# Tuning a minibinder against a plasmid stabilization protein

The starting design is a 92-residue minibinder that rests two of its helices on a helical face of its target, a plasmid stabilization protein from Hyphomicrobiales.

Target sequence: MTYRVTRRPRARKDLVALWSLIAADNETAADGVLDRIEGILRMLGEHPEAGRNRDEVSAGLRSFPVGNSVLFYRLQSDRLILVRVLSYGQDIEGAAFQ

Starting design: QKLSESARAVIERLLEAIENPDVDVGDVLIEFRPGKSEDPAVRQAKRIFAKYLRLKQEIEDKGSLSEAQREAAKDKRKSYADQLREILEKNQ

Co-folded model of the target and the binder:
Amino acid sequence: MTYRVTRRPRARKDLVALWSLIAADNETAADGVLDRIEGILRMLGEHPEAGRNRDEVSAGLRSFPVGNSVLFYRLQSDRLILVRVLSYGQDIEGAAFQ
Amino acid sequence: QKLSESARAVIERLLEAIENPDVDVGDVLIEFRPGKSEDPAVRQAKRIFAKYLRLKQEIEDKGSLSEAQREAAKDKRKSYADQLREILEKNQ
């Protein structure tokens, strides 16, 4: 079973911010990071159990690391919903995970 | 040859987003990316826009700014917008 990947508005803002951090100096590398994230999201859509359970942060939340970032997502019906993309070391407990 | 209609639209969206923060550019930056064959003018515009976004993030990270810092930020923001306008004018 393959989950359809969608992105919450805050996750899109997280991705834009991540892209801009890199693209100011190297737009090709920034695009490459996003391509890698897209590949991981596609894999997670096929194997949603590959992500770590993060119920201790918020019920139903899962995470998967990619480079210097962590993807946070939920599964709902036939959808994989990207909720947040945070950098390594950011305060997870203070973040919103709608 | 001048900018394609789609390339011009991307640059205009980025310029609008500098001037109006409510404009969403996720579709042109995150979900639609033509790769390395992208128009050089669009790549230049994206680099300028990334510098704007980094400025915006640095302001948010500081929490508050002095009046001098606010003026400097406004000047940098205007400079980035003017650079995007210049790209549009030079690639008519």

From binder helix 2, L29 lies against target W19, I30 against target L15 and V16, and R33 forms salt bridges with target D35 and E38. From helix 3, A50 nestles among target W19, S20, A23 and A24, while R43 pairs with target E27. Binder D24 and E31 pair with target R12.

All structures here are modeled, and every verdict on binding is a prediction drawn from them, not a measurement. Changes always refer to the binder. Each variant is built on the best design so far, called the reference, and compared with it.

## 1. R54W

Binder R54, on helix 3, only grazes target S20 and L21. What happens with tryptophan there?

The variant ranks far worse and has no reliable pose, meaning that its placement on the target is uncertain. The rigid ring may be too bulky for a spot that accommodates flexible arginine.

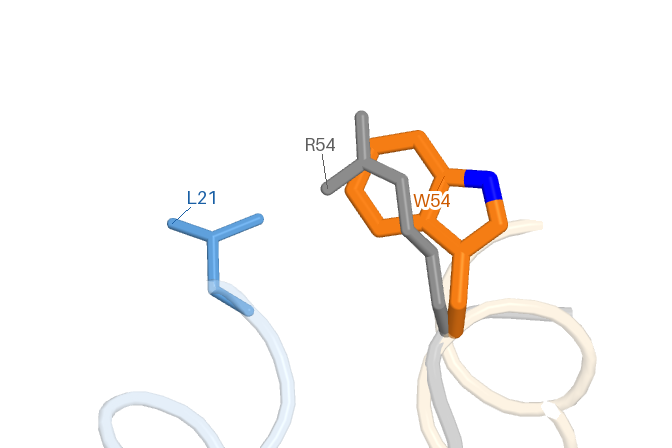
R54W near target L21, laid onto the earlier design's pose, with the old side chain gray, the new one orange and target residues blue. Each close-up shows one of several predicted models, with close polar atoms joined by dashes; a bond that most other predictions lack is treated as absent in the text.

## 2. I30E

Binder I30, on helix 2, rests on target L15 and V16. How does glutamate fare in its place?

The change is expected to enhance affinity greatly, and this variant becomes the reference. E30 forms a salt bridge with target R12, while binder V25 and L53 gain contact with target V16, and binder F49 with target W19. A position that looks hydrophobic is probably better used to reach the nearby positive charge.

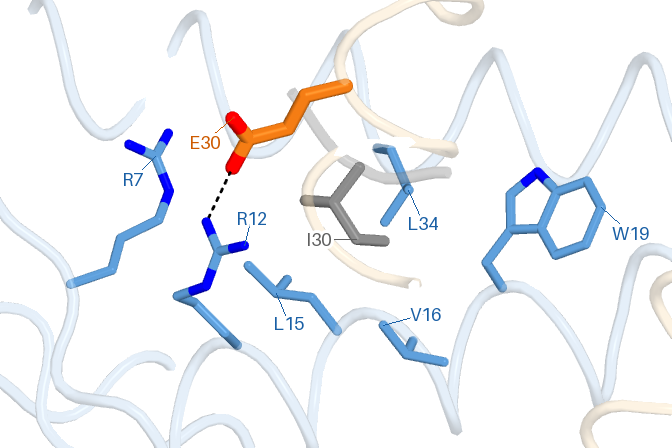
I30E with target R12, L15 and V16.

## 3. E30R + R47E

Binder E30 pairs with target R12, and binder R47, on helix 3, with target E27. What does reversing both charges do?

A much weaker binder is expected, with no dependable pose. Each new side chain would face its own charge, so repulsion is plausible, though their effects cannot be separated.

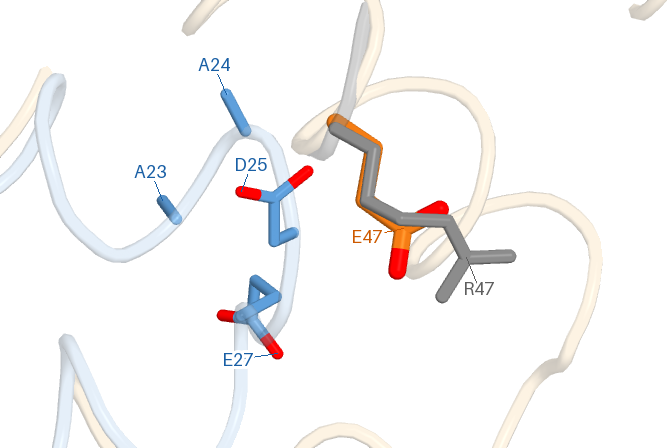
R47E with target A23, A24, D25 and E27.

## 4. R43F

Binder R43 lies along target E27 and forms a salt bridge with it. How does phenylalanine compare?

It ranks far worse, and the model cannot place it confidently. A nonpolar ring probably makes a poor neighbor for the acidic side chain.

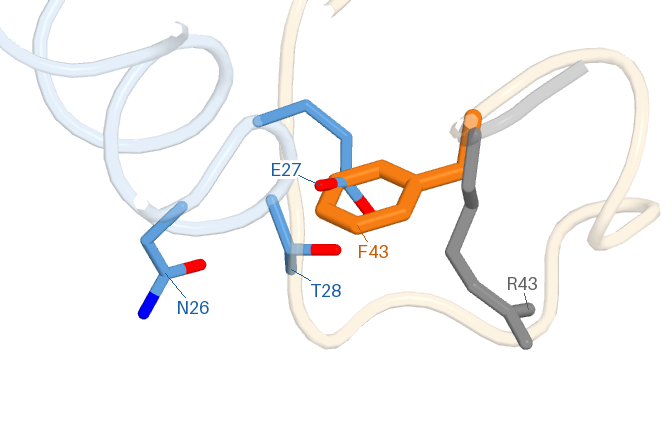
R43F, laid onto the earlier design's pose, near target N26, E27 and T28.

## 5. K46N + K51E

On helix 3, binder K46 touches target W19 and E27 and pairs with target D31, while binder K51 has no lasting contact. How do asparagine and glutamate fare?

Predicted affinity falls sharply and the pose is uncertain. Asparagine lacks lysine's reach and charge, but adding a glutamate near this acidic region could also contribute.

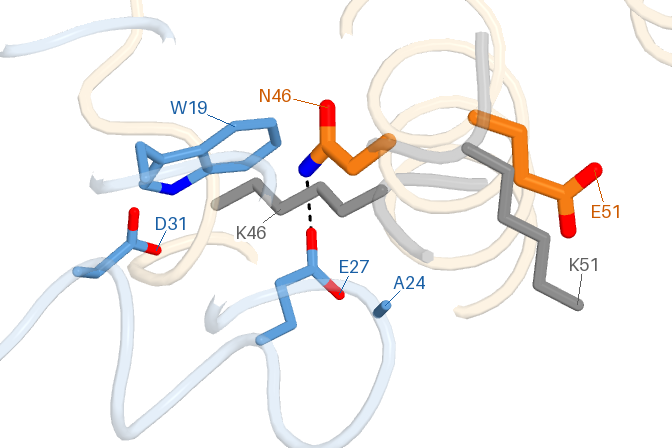
K46N + K51E with target W19, A24, E27 and D31.

## 6. L29F + E60K

Binder L29 sits against target V16 and W19, and binder E60, farther along helix 3, pairs with target K13. What follows from enlarging one and reversing the other's charge?

The variant ranks far worse, with no trustworthy pose. Crowding by the ring, repulsion from target K13, or both could be responsible.

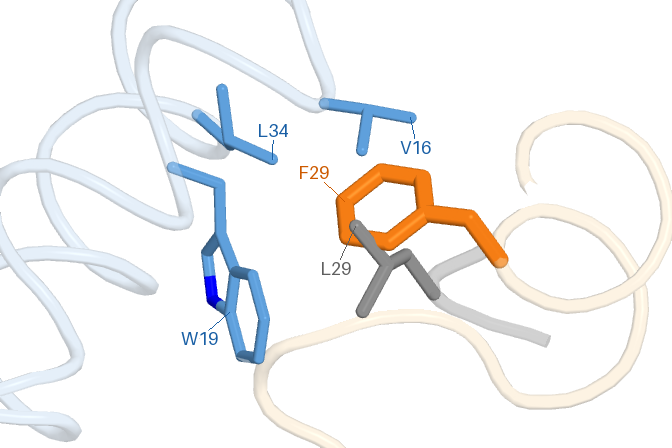
L29F with target V16, W19 and L34.

## 7. R33N + R43L

Binder R33 pairs with target D35 and E38, and both leans on target L34 and hydrogen-bonds to its backbone. Binder R43 pairs with target E27. What if both become shorter and neutral?

This is expected to reduce affinity greatly, and no clear pose emerges. Removing both positive charges from an acidic surface is a likely cause.

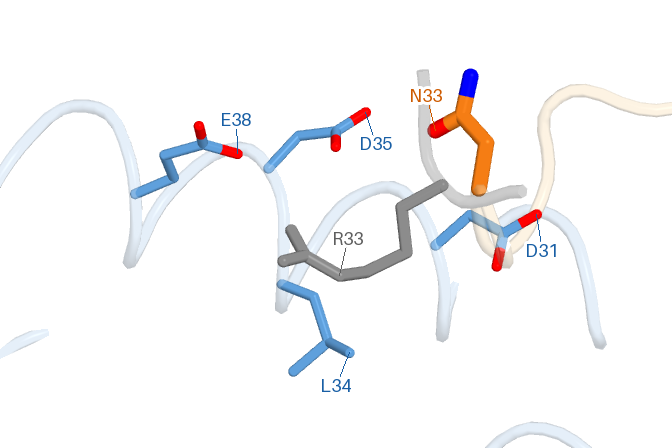
R33N, laid onto the earlier design's pose, near target D31, L34, D35 and E38.

## 8. D27Y + R47H

Binder D27, on helix 2, forms a salt bridge with target R12, as binder R47 does with target E27. How do two aromatic replacements fare?

They rank far worse and leave the placement unresolved. Tyrosine is neutral and histidine mostly so, which probably costs both charge pairs.

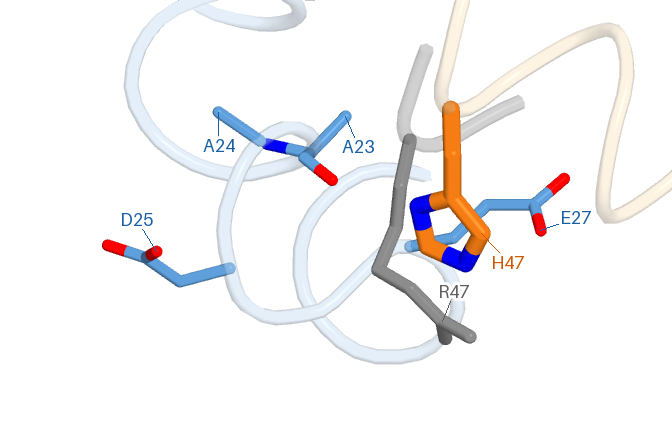
R47H with target A23, A24, D25 and E27.

## 9. L29F + E60G

Binder L29 contacts target V16 and W19, and binder E60 contacts target K13. What if phenylalanine comes with a glycine at 60?

Again a much weaker binder is expected. F29 keeps leucine's partners and adds target L34, but G60 makes no lasting contact. Binder D24 loses target R12, V25 loses target V16, and R33 loses its backbone hydrogen bond. The ring may shift helix 2, although glycine could also loosen helix 3.

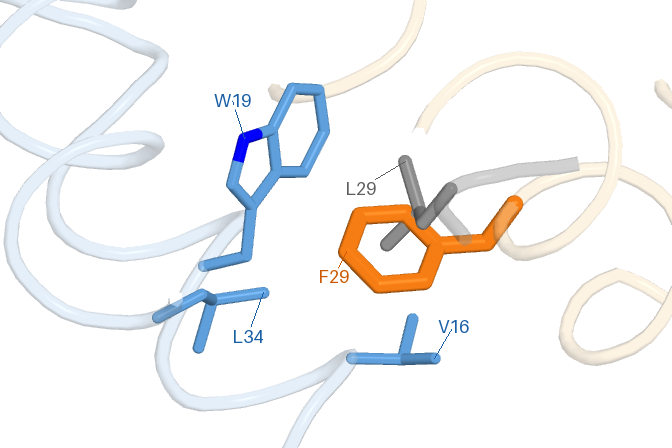
L29F beside target V16, W19 and L34.

## 10. D24E

Binder D24 pairs with target R12 from a loop. What does the same charge on a longer side chain do?

The variant ranks worse. E24 has no steady contact with the target, suggesting that this salt bridge depends on geometry as well as charge.

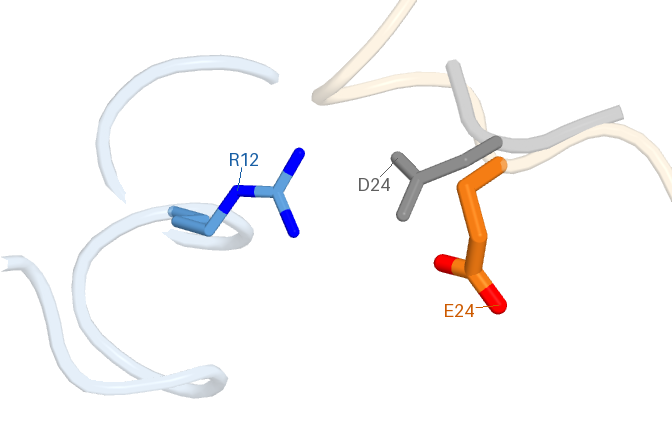
D24E with target R12.

## 11. P34K + R43K

Binder P34, in helix 2, makes no lasting target contact, while binder R43 pairs with target E27. How does lysine fare at both?

A much stronger binder is expected, and it becomes the reference. K34 stays off the target, and K43 still touches target E27 but without a salt bridge. Binder F32 now meets target W19, and binder R33 gains a salt bridge and backbone hydrogen bond with target D31, giving up its bond to the L34 backbone. Binder V25 and F49 lose their packing.

Removing proline may let helix 2 settle differently, but neither change is tested alone.

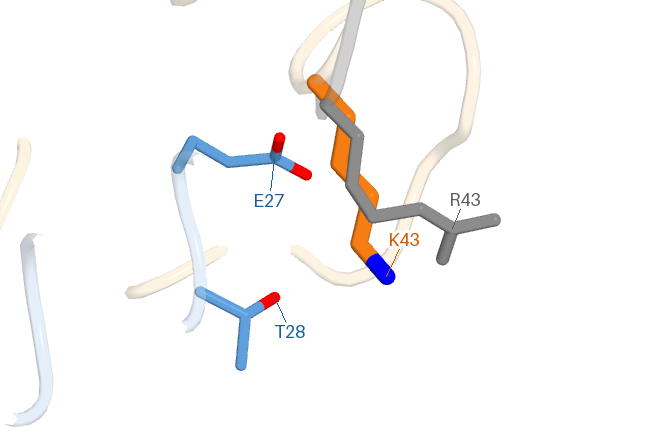
R43K with target E27 and T28.

## 12. L29E + R47A

Binder L29 lies on target V16 and W19, and binder R47 pairs with target E27. What comes of glutamate at 29 and alanine at 47?

The pair ranks far worse, without a credible pose. It would put a charge against a nonpolar patch and remove a salt bridge, and either could be costly.

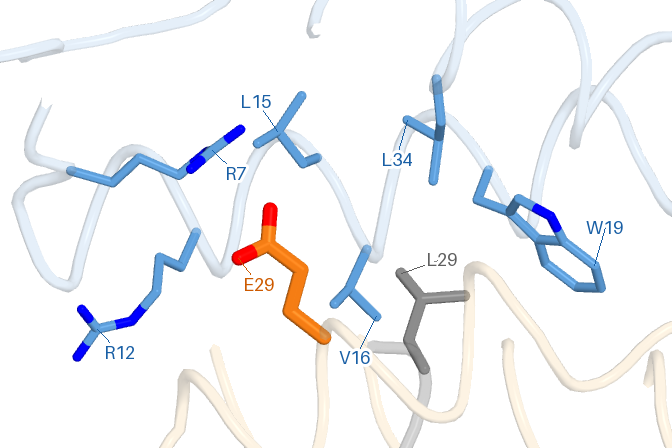
L29E with target R12, L15, V16, W19 and L34.

## 13. R54Y + E60S

Binder R54 now rests on target S20 and L21, and binder E60 pairs with target K13. How do tyrosine and serine compare?

Expected affinity drops steeply, and the placement is uncertain. This agrees with tryptophan's result at 54, though losing the charge at 60 may matter too.

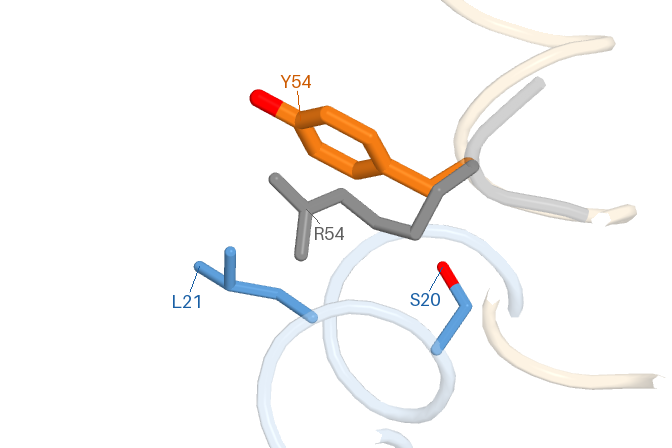
R54Y with target S20 and L21.

## 14. L29Q

Binder L29 covers target V16 and W19. What does a polar, uncharged residue of similar size do?

Glutamine ranks far worse. Q29 keeps target W19 but loses V16, and binder R33 loses its salt bridge and hydrogen bond to target D31. Together with the other variants at 29, this suggests that leucine's shape and nonpolar surface help seat helix 2.

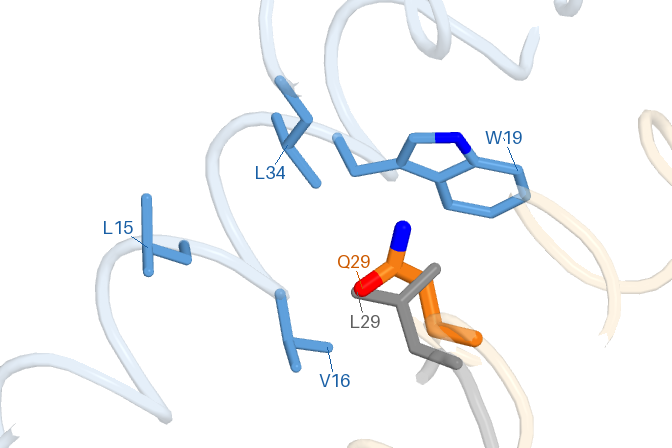
L29Q with target L15, V16, W19 and L34.

## 15. K46R + A50G

Binder K46 touches target W19 and E27 and pairs with target D31. Binder A50 fits among target W19, S20, A23 and A24. What if one grows and the other shrinks?

The variant is expected to be a weaker binder. R46 pairs with target E27 and D31 but leaves W19, G50 only skims alanine's partners, and binder R47 loses its salt bridge. Binder K36, K43 and K51 gain contacts with target D31, T28 and A24, respectively. These gains apparently cannot offset the losses, including the packing around target W19.

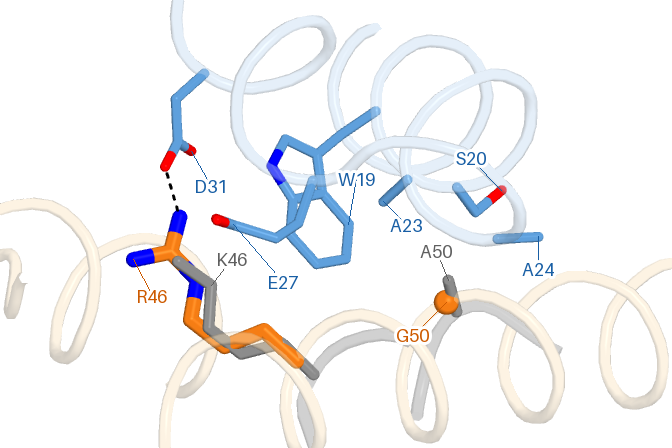
K46R + A50G with target W19, S20, A23, A24, E27 and D31.

## 16. G26A + R33H

On helix 2, binder G26 brushes target R12 and V16, while binder R33 touches target L34 and pairs with target D31, D35 and E38. How do alanine and histidine fare?

The variant ranks better and becomes the reference. A26 rests against target R12. H33 has no salt bridges, but lies on target D31 and L34 and hydrogen-bonds to target D35. Binder L29 gains target L34, while R47 lies less closely on target E27. Alanine may steady the helix and histidine may fit snugly, but their contributions are not separated.

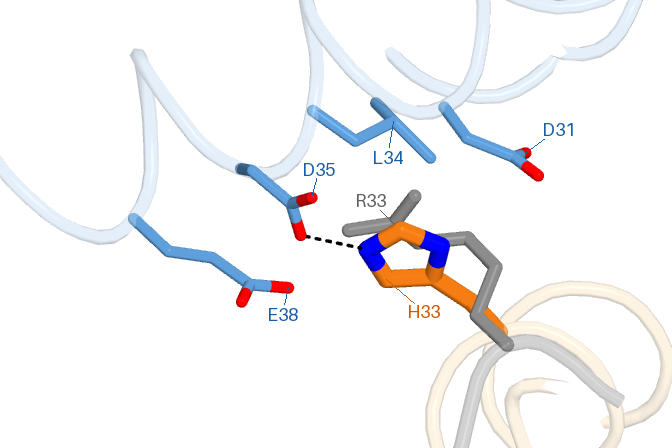
R33H with target D31, L34, D35 and E38.

## 17. D24K + H33N

Binder D24 pairs with target R12, and binder H33 contacts target D31, L34 and D35. What do lysine and asparagine bring?

They are expected to reduce affinity substantially. K24 has no stable contact and N33 hardly reaches histidine's partners, although binder V25 regains target V16. Lysine is probably repelled by target R12, and asparagine may be too small.

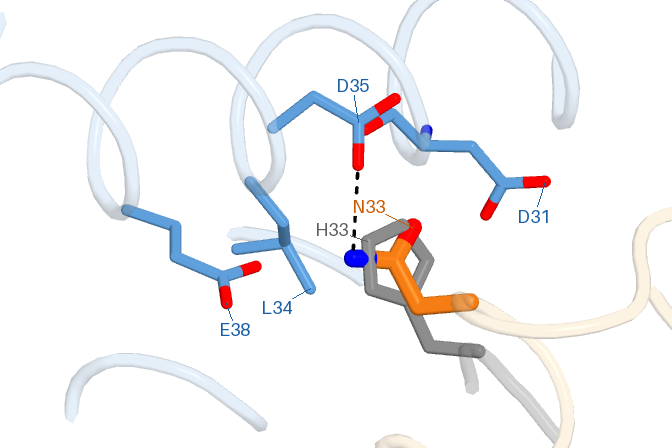
H33N with target D31, L34, D35 and E38.

## 18. F49V

Binder F49, on helix 3, has only glancing contact with target W19. What happens with the smaller valine?

It ranks far worse, and no reliable pose is found. So light a contact does not explain this; the ring may support the binder's own fold.

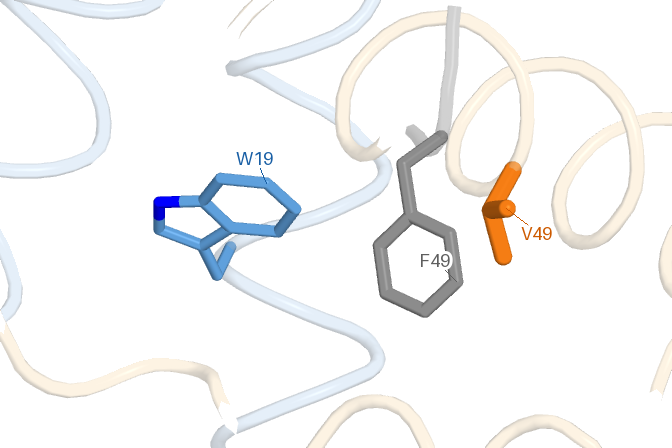
F49V with target W19.

## The final design

The best design is variant 16, which carries G26A + I30E + R33H + P34K + R43K. It ranks far better than the start, and its interface is predicted with confidence.

Final sequence: QKLSESARAVIERLLEAIENPDVDVADVLEEFHKGKSEDPAVKQAKRIFAKYLRLKQEIEDKGSLSEAQREAAKDKRKSYADQLREILEKNQ

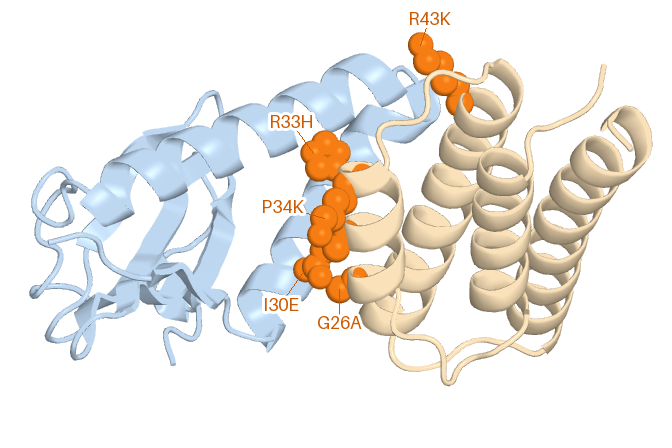
The final complex, with the target pale blue, the binder pale orange and side chains that differ from the start as orange spheres.

## What this target wants

The predictions favor close nonpolar packing around target V16 and W19, supplied by binder L29, F32, A50 and L53. Position 29 does best with leucine, and position 50 appears to suit alanine.

Around that center, they favor complementary charges. Binder D24, D27 and E30 engage target R12, with aspartate preferred to glutamate at 24, and binder E60 meets target K13. Binder K43, K46 and R47 face target E27 and D31. Near target L34 and D35, position 33 accepts histidine or arginine. The evidence for positions 27, 33, 46, 47, 50 and 60, and for A26 and K34, comes only from combined changes.

The predictions argue against polar residues at 29, aromatic rings at 54, nonpolar side chains at 43, asparagine at 33 and charges that match those opposite them. They also favor keeping binder F49, however little of the target it touches.